Redesigning a minibinder against a Thermaceae metallophosphoesterase

The target is a metallophosphoesterase from Thermaceae: MRIGIIADIHANLPALEAALTALREEGVDQVLAIGDLVGYGPHPRQVLRLLEREGIACVLGSADIRVAFNLPSEARSGIAETVLQWTITQLGKRELNFLRNLRSRHRMDIGGGRLLAFHGTPDDPEVKLDIDIPVTDLVRMFEQSRARYMVAAGKHIPYERRVGQGILVDPGSVGLTLGGEPGADVLLLEEIPQAQEGQPALKVRFLKVPYDFGQVLFDLAAWELPPVLSDVIRQGRFPG

The starting minibinder, and first template, is: MSLSEEDYLSLQKKLKGNPIAQFIVKQAYKFKLNAEEMKKVREFLGDTLKTEENGEEISEAFDELIEILKK

A model of the two together, with the target as the first chain:
């Protein structure tokens, strides 16, 4: 079995389209979208409609919950609140109902074990895991989750941590990567048919998928969305 | 009124195992949302909770929250 995992799409339709095309070319059996499907970016309706049309299993992130339930932005004021309210104005009943029917976690069996996928932590979609989380805390998370594999989105940086047979992985971000190189982050998980005893039975591959930024940059400017988003898209990091 | 820390922690304990509901109550506490704002959120949850195994417990917790905020 080979599965494609994407996250932190942030309403970037051209990036999502490129990511899905790349996953289709890889011949994946399933695609999972692990939170923050919307927020910040200029194509919230179109992203949600595409995910629904393709039958992609989705998990809610904190930005999605704020949109779905009309909750305050993290700052409750300023540009973050303006962008959140703008996003809500772009969505109709169909898109809001789609979000309101999603769960906070996805669970499946793969590679001889249980995989748990979530945005943030298993219990809080807003709290982000540190990339260098201490080994003792990581072991505790695997034990409490009863999972062999964890996909934890939210840092917008692709990374992998291993503890014994356990793997924690962040798919990065489709729409707003902070991994230092521009493009759409995509994760592939592939079963290893002849894995040795005591070793993980999943192969982890990270892809950086190029796409044409032109439409997204144009639409961000046309809607007067924060200019810093354009810099992140072009650079794969916050401007320095 | 806004939630006291004691009421917040009590609601979070009742909502254990439902991260979406816990996140919403966290926002209500953090940003001191009023009863009117939470009534609108409660309406949106109605559609989500119809299929949840613990939906009745979640509904009761949000009704309790709104009653606290009215005082």
């Amino acid at each position: 079995m080979r599965i494609g995992i994407i996250a932190d799409i942030h309403a970037n339709l051209p990036a999502l389209e490129a990511a899905l095309t790349a996953l289709r070319e890889e011949g994946v059996d399933q695609v999972l979208a692990i939170g923050d499907l919307v927020g910040y970016g200029p194509h919230p309706r179109q992203v949600l409609r595409l995910l629904e049309r393709e039958g992609i299993a989705c998990v809610l992130g904190s930005a999605d919950i704020r949109v779905a339930f009309n909750l305050p932005s993290e700052a409750r004021s300023g540009i973050a609140e303006t962008v959140l309210q703008w996003t809500i104005t772009q969505l109709g009943k169909r898109e809001l109902n789609f979000l309101r029917n999603l769960r906070s976690r996805h669970r499946m069996d793969i590679g001889g074990g249980r995989l748990l996928a979530f945005h943030g932590t298993p219990d809080d979609p807003e709290v982000k895991l540190d990339i260098d989380i201490p080994v003792t805390d990581l072991v505790r998370m695997f034990e409490q989750s009863r999972a062999r594999y964890m996909v934890a989105a939210g840092k917008h940086i692709p990374y992998e941590r291993r503890v014994g047979q356990g793997i924690l992985v962040d798919p990065g971000s489709v729409g707003l990567t902070l991994g230092g190189e521009p493009g759409a982050d995509v994760l592939l998980l592939e079963e290893i048919p002849q894995a040795q005893e005591g070793q993980p039975a999943l192969k982890v591959r990270f892809l950086k998928v190029p796409y044409d930024f032109g439409q997204v940059l144009f639409d961000l400017a046309a809607w007067e969305l924060p200019p810093v988003l354009s810099d992140v898209i072009r650079q794969g990091r916050f401007p320095g | 009124m806004s939630l006291s820390e004691e009421d917040y922690l009590s609601l979070q304990k009742k909502l254990k195992g439902n991260p979406i509901a816990q996140f919403i109550v966290k926002q209500a506490y953090k940003f001191k949302l009023n009863a009117e704002e939470m009534k609108k959120v409660r309406e949106f949850l109605g559609d989500t909770l119809k299929t949840e195994e613990n939906g009745e417990e979640i509904s009761e917790a949000f009704d309790e929250l709104i009653e606290i905020l009215k005082k």

All structures and binding outcomes here are computational estimates and have not been measured.

In trial 1, I20T+F44D is predicted to favour interaction with the target. On binder helix 2, I20 lies against the target's L60, I65, F69, R103 and S104. Threonine keeps the packing on L60 and I65 and hydrogen bonds to S104. On helix 3, D44 still touches the target's F69 and R100 and adds a salt bridge to R100. Both sites seem to suit a polar partner, though neither replacement is tested alone. This variant becomes the template.

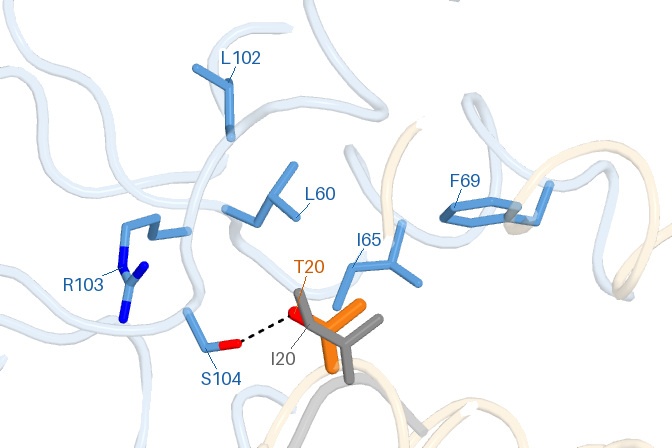
I20T, old side chain in gray and new in orange, with target residues including L60, I65 and S104 in blue. In every panel, a dashed line is a polar contact in that particular model; only those that persist from model to model count as bonds in the text.

In trial 2, F23Q+D44Q is predicted to reduce affinity sharply compared with the template, which stays. Q23 keeps most of the neighbours of F23 and bonds to the target's S62 backbone, but loses contact with R66. Neutral Q44 gives up the salt bridge to the target's R100. Losing either a nonpolar surface or a charge could explain the drop.

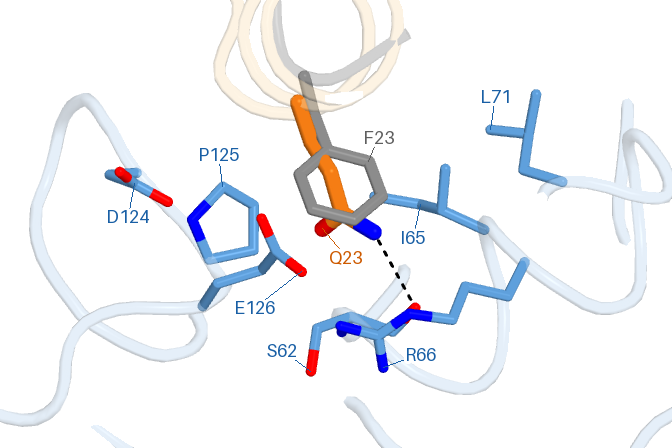
F23Q among target residues including S62, I65, R66 and P125.

In trial 3, the binder carrying A21E+F31H+E52D outperforms the template in predicted binding. A21 has no steady contact, whereas E21 forms a salt bridge with the target's R103. Further along helix 2, H31 keeps the contacts of F31 with the target's P72 and R76, and its polar ring adds a hydrogen bond to the S73 backbone. Loop residue 52 only grazes R103 before and after, so the new polar contacts are the likelier cause. All three replacements join the template.

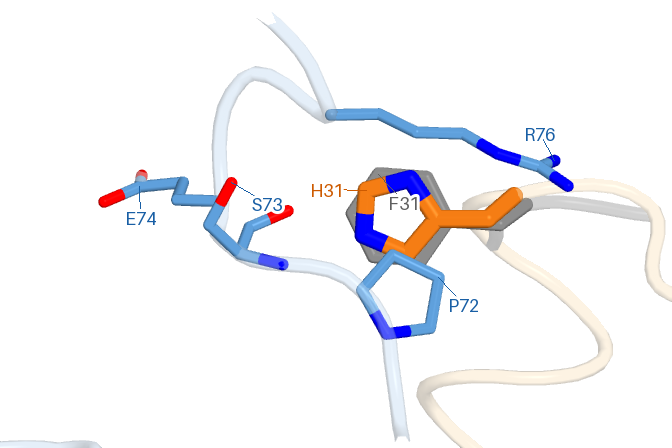
F31H beside target residues P72, S73, E74 and R76.

Under P19K+Q27I+D44V, in trial 4, modelled binding is strongly disfavoured, and the binder sits differently. K19 loses the proline's packing on the target's S104, R105 and D123. I27 still touches the target's L71 but cannot hydrogen bond to R66, and V44 leaves the target's F69 and R100 for N70. With the whole binder displaced, the blame is hard to divide. The template stays.

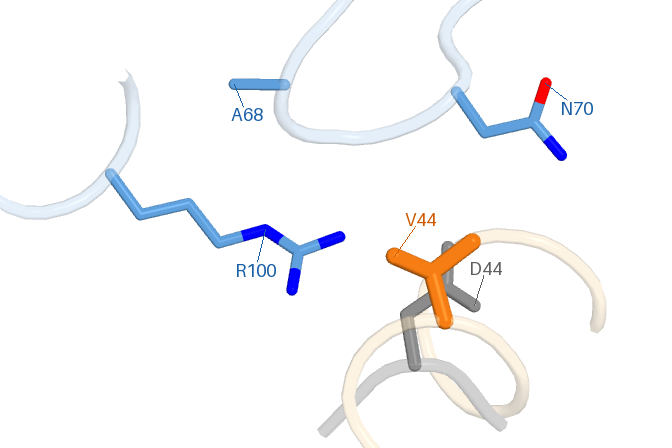
D44V near target residues A68, N70 and R100, with the old binder laid onto the new pose.

In trial 5, K26D+E37T+D44E is predicted to reduce affinity and is dropped. Reversing the charge at binder position 26 removes salt bridges to the target's acidic D124 and E126. T37 loses the bridge that E37, on helix 3, makes to the target's R76. E44, though still acidic, holds the target's R100 only through a backbone hydrogen bond. Lost charge pairing is a plausible common cause.

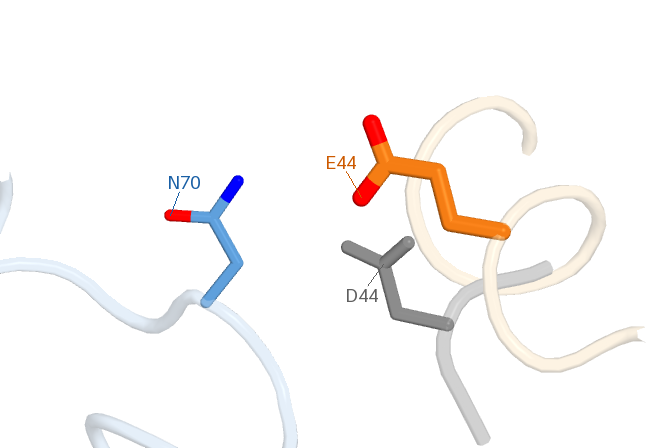
D44E near target residue N70, with the old binder laid onto the new pose.

In trial 6, the binder carrying F23W+V41F falls far below the template in predicted binding and is discarded. In the template, F23 nestles among the target's S62, I65, R66, P125 and E126, and V41 on helix 3 rests on the target's F69. Larger rings may crowd these sites, but the variant cannot be placed reliably enough to tell.

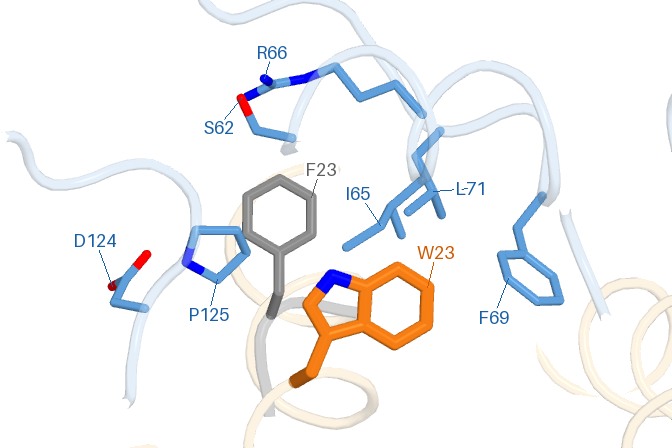
F23W, laid onto the template's pose, among target residues including S62, I65, R66 and P125.

With E21S+T48V, in trial 7, interaction is expected to be much less favourable, so the template stays. S21 loses the salt bridge to the target's R103. On helix 3, T48 hydrogen bonds to the target's N101 and R100 backbone, while valine, similar in size but lacking a hydroxyl, merely rests against N97 and R100. The binder's D44 also loses its packing. These polar links may help seat both helices.

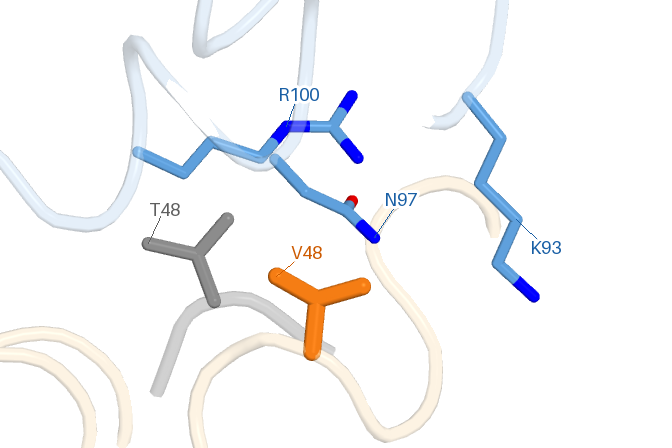
T48V near target residues K93, N97 and R100, with the old binder laid onto the new pose.

In trial 8, I24Q+Q27R+E37G is predicted to weaken binding greatly and is set aside. No reliable complex emerges, so only the old contacts offer clues. Glutamine puts a polar group where I24 meets the target's nonpolar I65, F69 and L71. Arginine brings positive charge to where Q27 bonds with the target's R66, and glycine cannot pair with its R76.

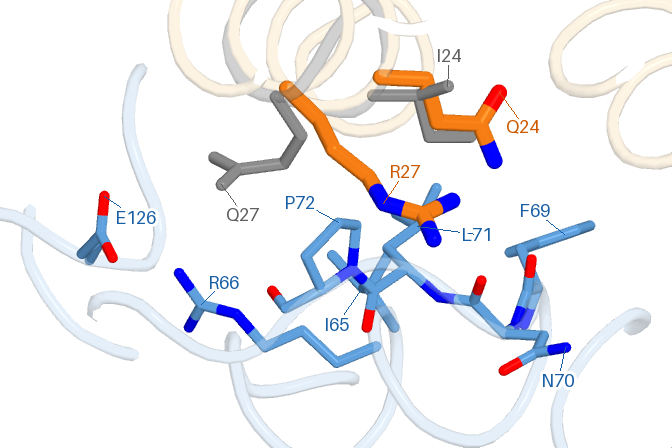
Q27R and I24Q, laid onto the template's pose, near target residues including I65, R66, F69 and L71.

In trial 9, the binder carrying E21N+I24Y+Q27L greatly underperforms the template in computed binding and is not kept. Its placement is also uncertain. N21 lacks the charge to pair with the target's R103, L27 cannot hydrogen bond to its R66, and tyrosine may be too bulky for the patch I24 occupies.

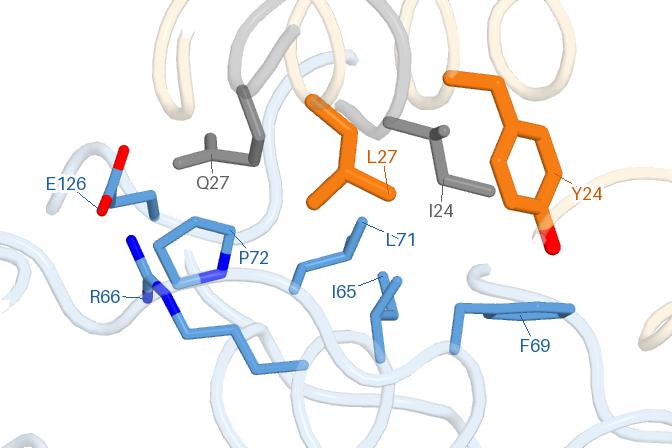
Q27L and I24Y, laid onto the template's pose, near target residues including I65, R66, F69 and L71.

Under E5K+P19T, in trial 10, predicted binding is essentially unaffected, and the template stays. Position 5, on helix 1, has no steady target contact with either charge. T19 keeps the proline's packing on the target's S104 and D123 and hydrogen bonds to R105 and the P122 backbone. New hydrogen bonds need not bring a gain, perhaps because they replace bonds to water.

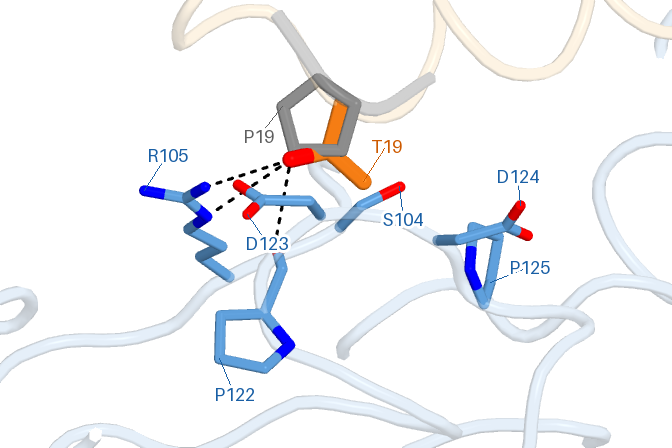
P19T beside target residues including S104, R105, P122 and D123.

In trial 11, N18H+P19T is predicted to roughly preserve affinity and is not adopted. Binder loop residue 18 has no steady contact before or after, and T19 again touches the target's S104 and D123 and bonds to the P122 backbone. Some contacts vanish elsewhere, including the bridge from E21 to the target's R103, and the structure does not explain why this costs so little.

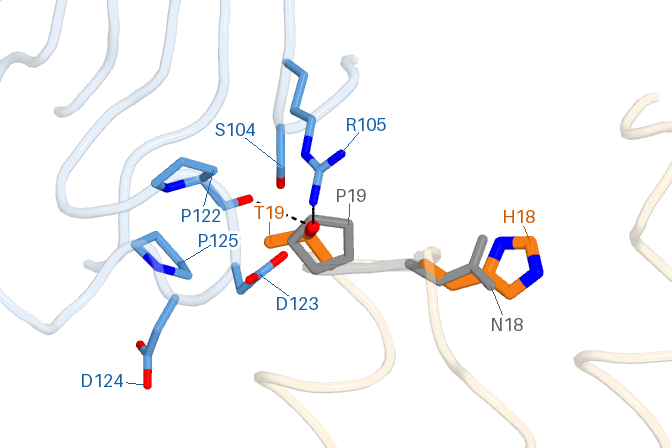
P19T and N18H near target residues including S104, P122 and D123.

In trial 12, the binder carrying E21W+H31Q+L45W underperforms the template in modelled binding and is dropped. W21 loses the bridge to the target's R103. Q31 bonds to the backbone of the target's S73 and E74 but gives up the ring's packing on P72 and R76. W45, like the leucine it replaces on helix 3, rests on the target's F69, so its bulk seems to offer little compensation.

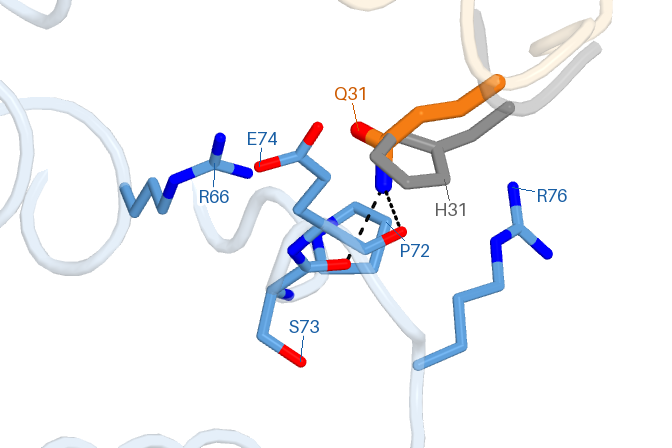
H31Q beside target residues including P72, S73, E74 and R76.

With F23M+T48Y, in trial 13, interaction is expected to be about unchanged, and the template stays. Methionine touches the same target residues as F23, suggesting that a flexible nonpolar chain can stand in for the ring. Y48 trades hydrogen bonds with the target's R100 and N101 for packing and a hydrogen bond at R103. The replacements could also be offsetting each other.

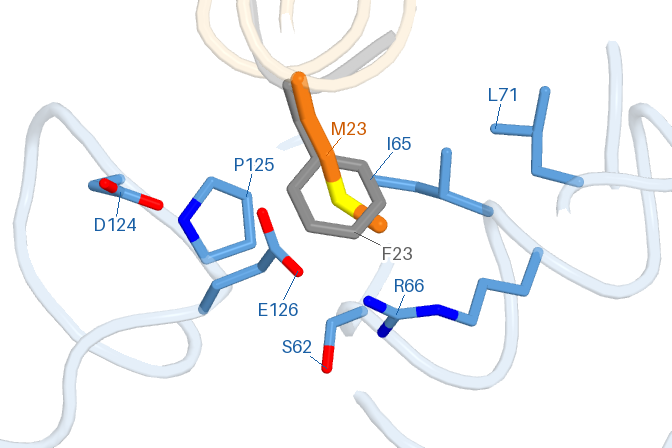
F23M among target residues including S62, I65, R66 and P125.

In trial 14, E21D+I24K+K26L is predicted to reduce affinity severely and is discarded. There is no dependable structure to inspect. K24 would put a charge against the target's I65, F69 and L71, L26 cannot pair with its D124 and E126, and the shorter D21 may struggle to reach its R103.

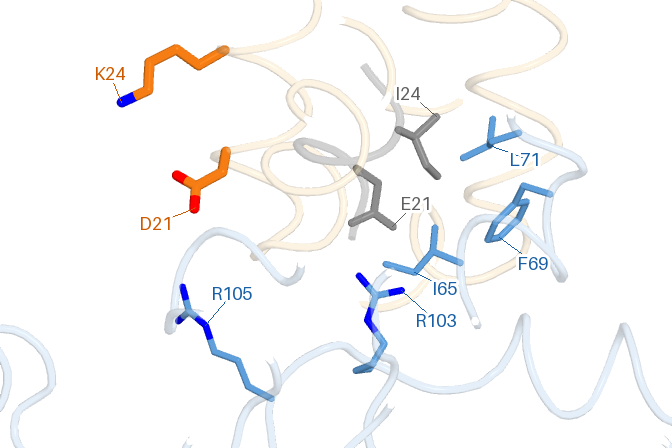
I24K and E21D, laid onto the template's pose, near target residues including I65, F69, L71 and R103.

In trial 15, the binder carrying T20Q+Q27W+L45T falls far short of the template in predicted binding and is not kept. Q20 touches the target's L60 and I65 but loses the hydrogen bond to S104. W27 spreads over the target's R66, L71 and S73, bonding to the P72 backbone instead of R66. T45 keeps the target's F69 and adds R100, while E21 loses its bridge to the target's R103. The added contacts apparently cannot replace the specific ones lost.

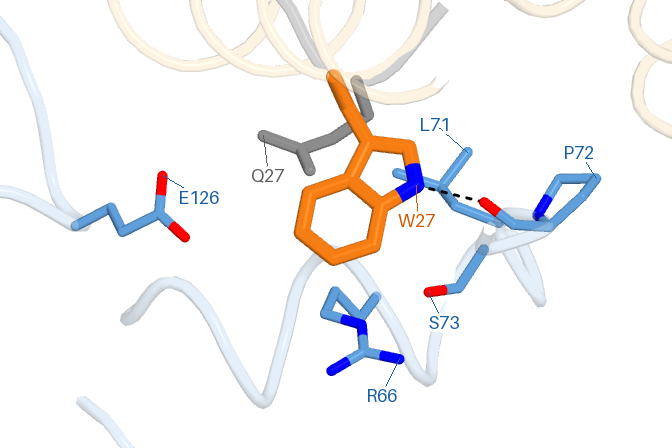
Q27W beside target residues including R66, L71, P72 and S73.

The best design overall comes from trial 3 and carries I20T+A21E+F31H+F44D+E52D. It has a confidently modelled interface and is predicted to bind better than the start: MSLSEEDYLSLQKKLKGNPTEQFIVKQAYKHKLNAEEMKKVREDLGDTLKTDENGEEISEAFDELIEILKK

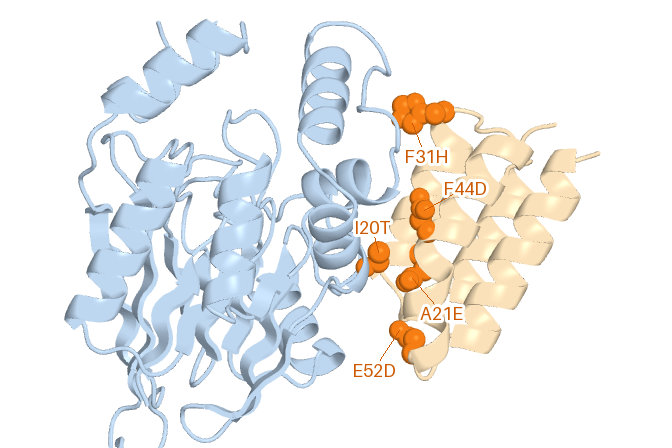
The final complex, target in pale blue and binder in pale orange, with side chains that differ from the start as orange spheres.

The predictions favour a nonpolar centre ringed by polar partners, carried on binder helices 2 and 3. In the centre, I24, V41 and L45 cover the target's F69, with phenylalanine, or perhaps methionine, at position 23. Around them, the binder's acidic E21, E37 and D44 meet the target's R103, R76 and R100, and the binder's K26 meets D124 and E126. Modest hydrogen bonding side chains suit binder positions 20, 27 and 48, facing the target's S104, R66 and N101, although tyrosine may also serve at 48. Histidine at 31 both packs and bonds against a target loop, and position 19 accepts proline or threonine.

Because the replacements come in groups, the warnings are tentative. The predictions disfavour variants with polar, charged or bulky residues at 24, glutamine or tryptophan at 23, a replaced Q27, or lost salt bridges at 26 and 44.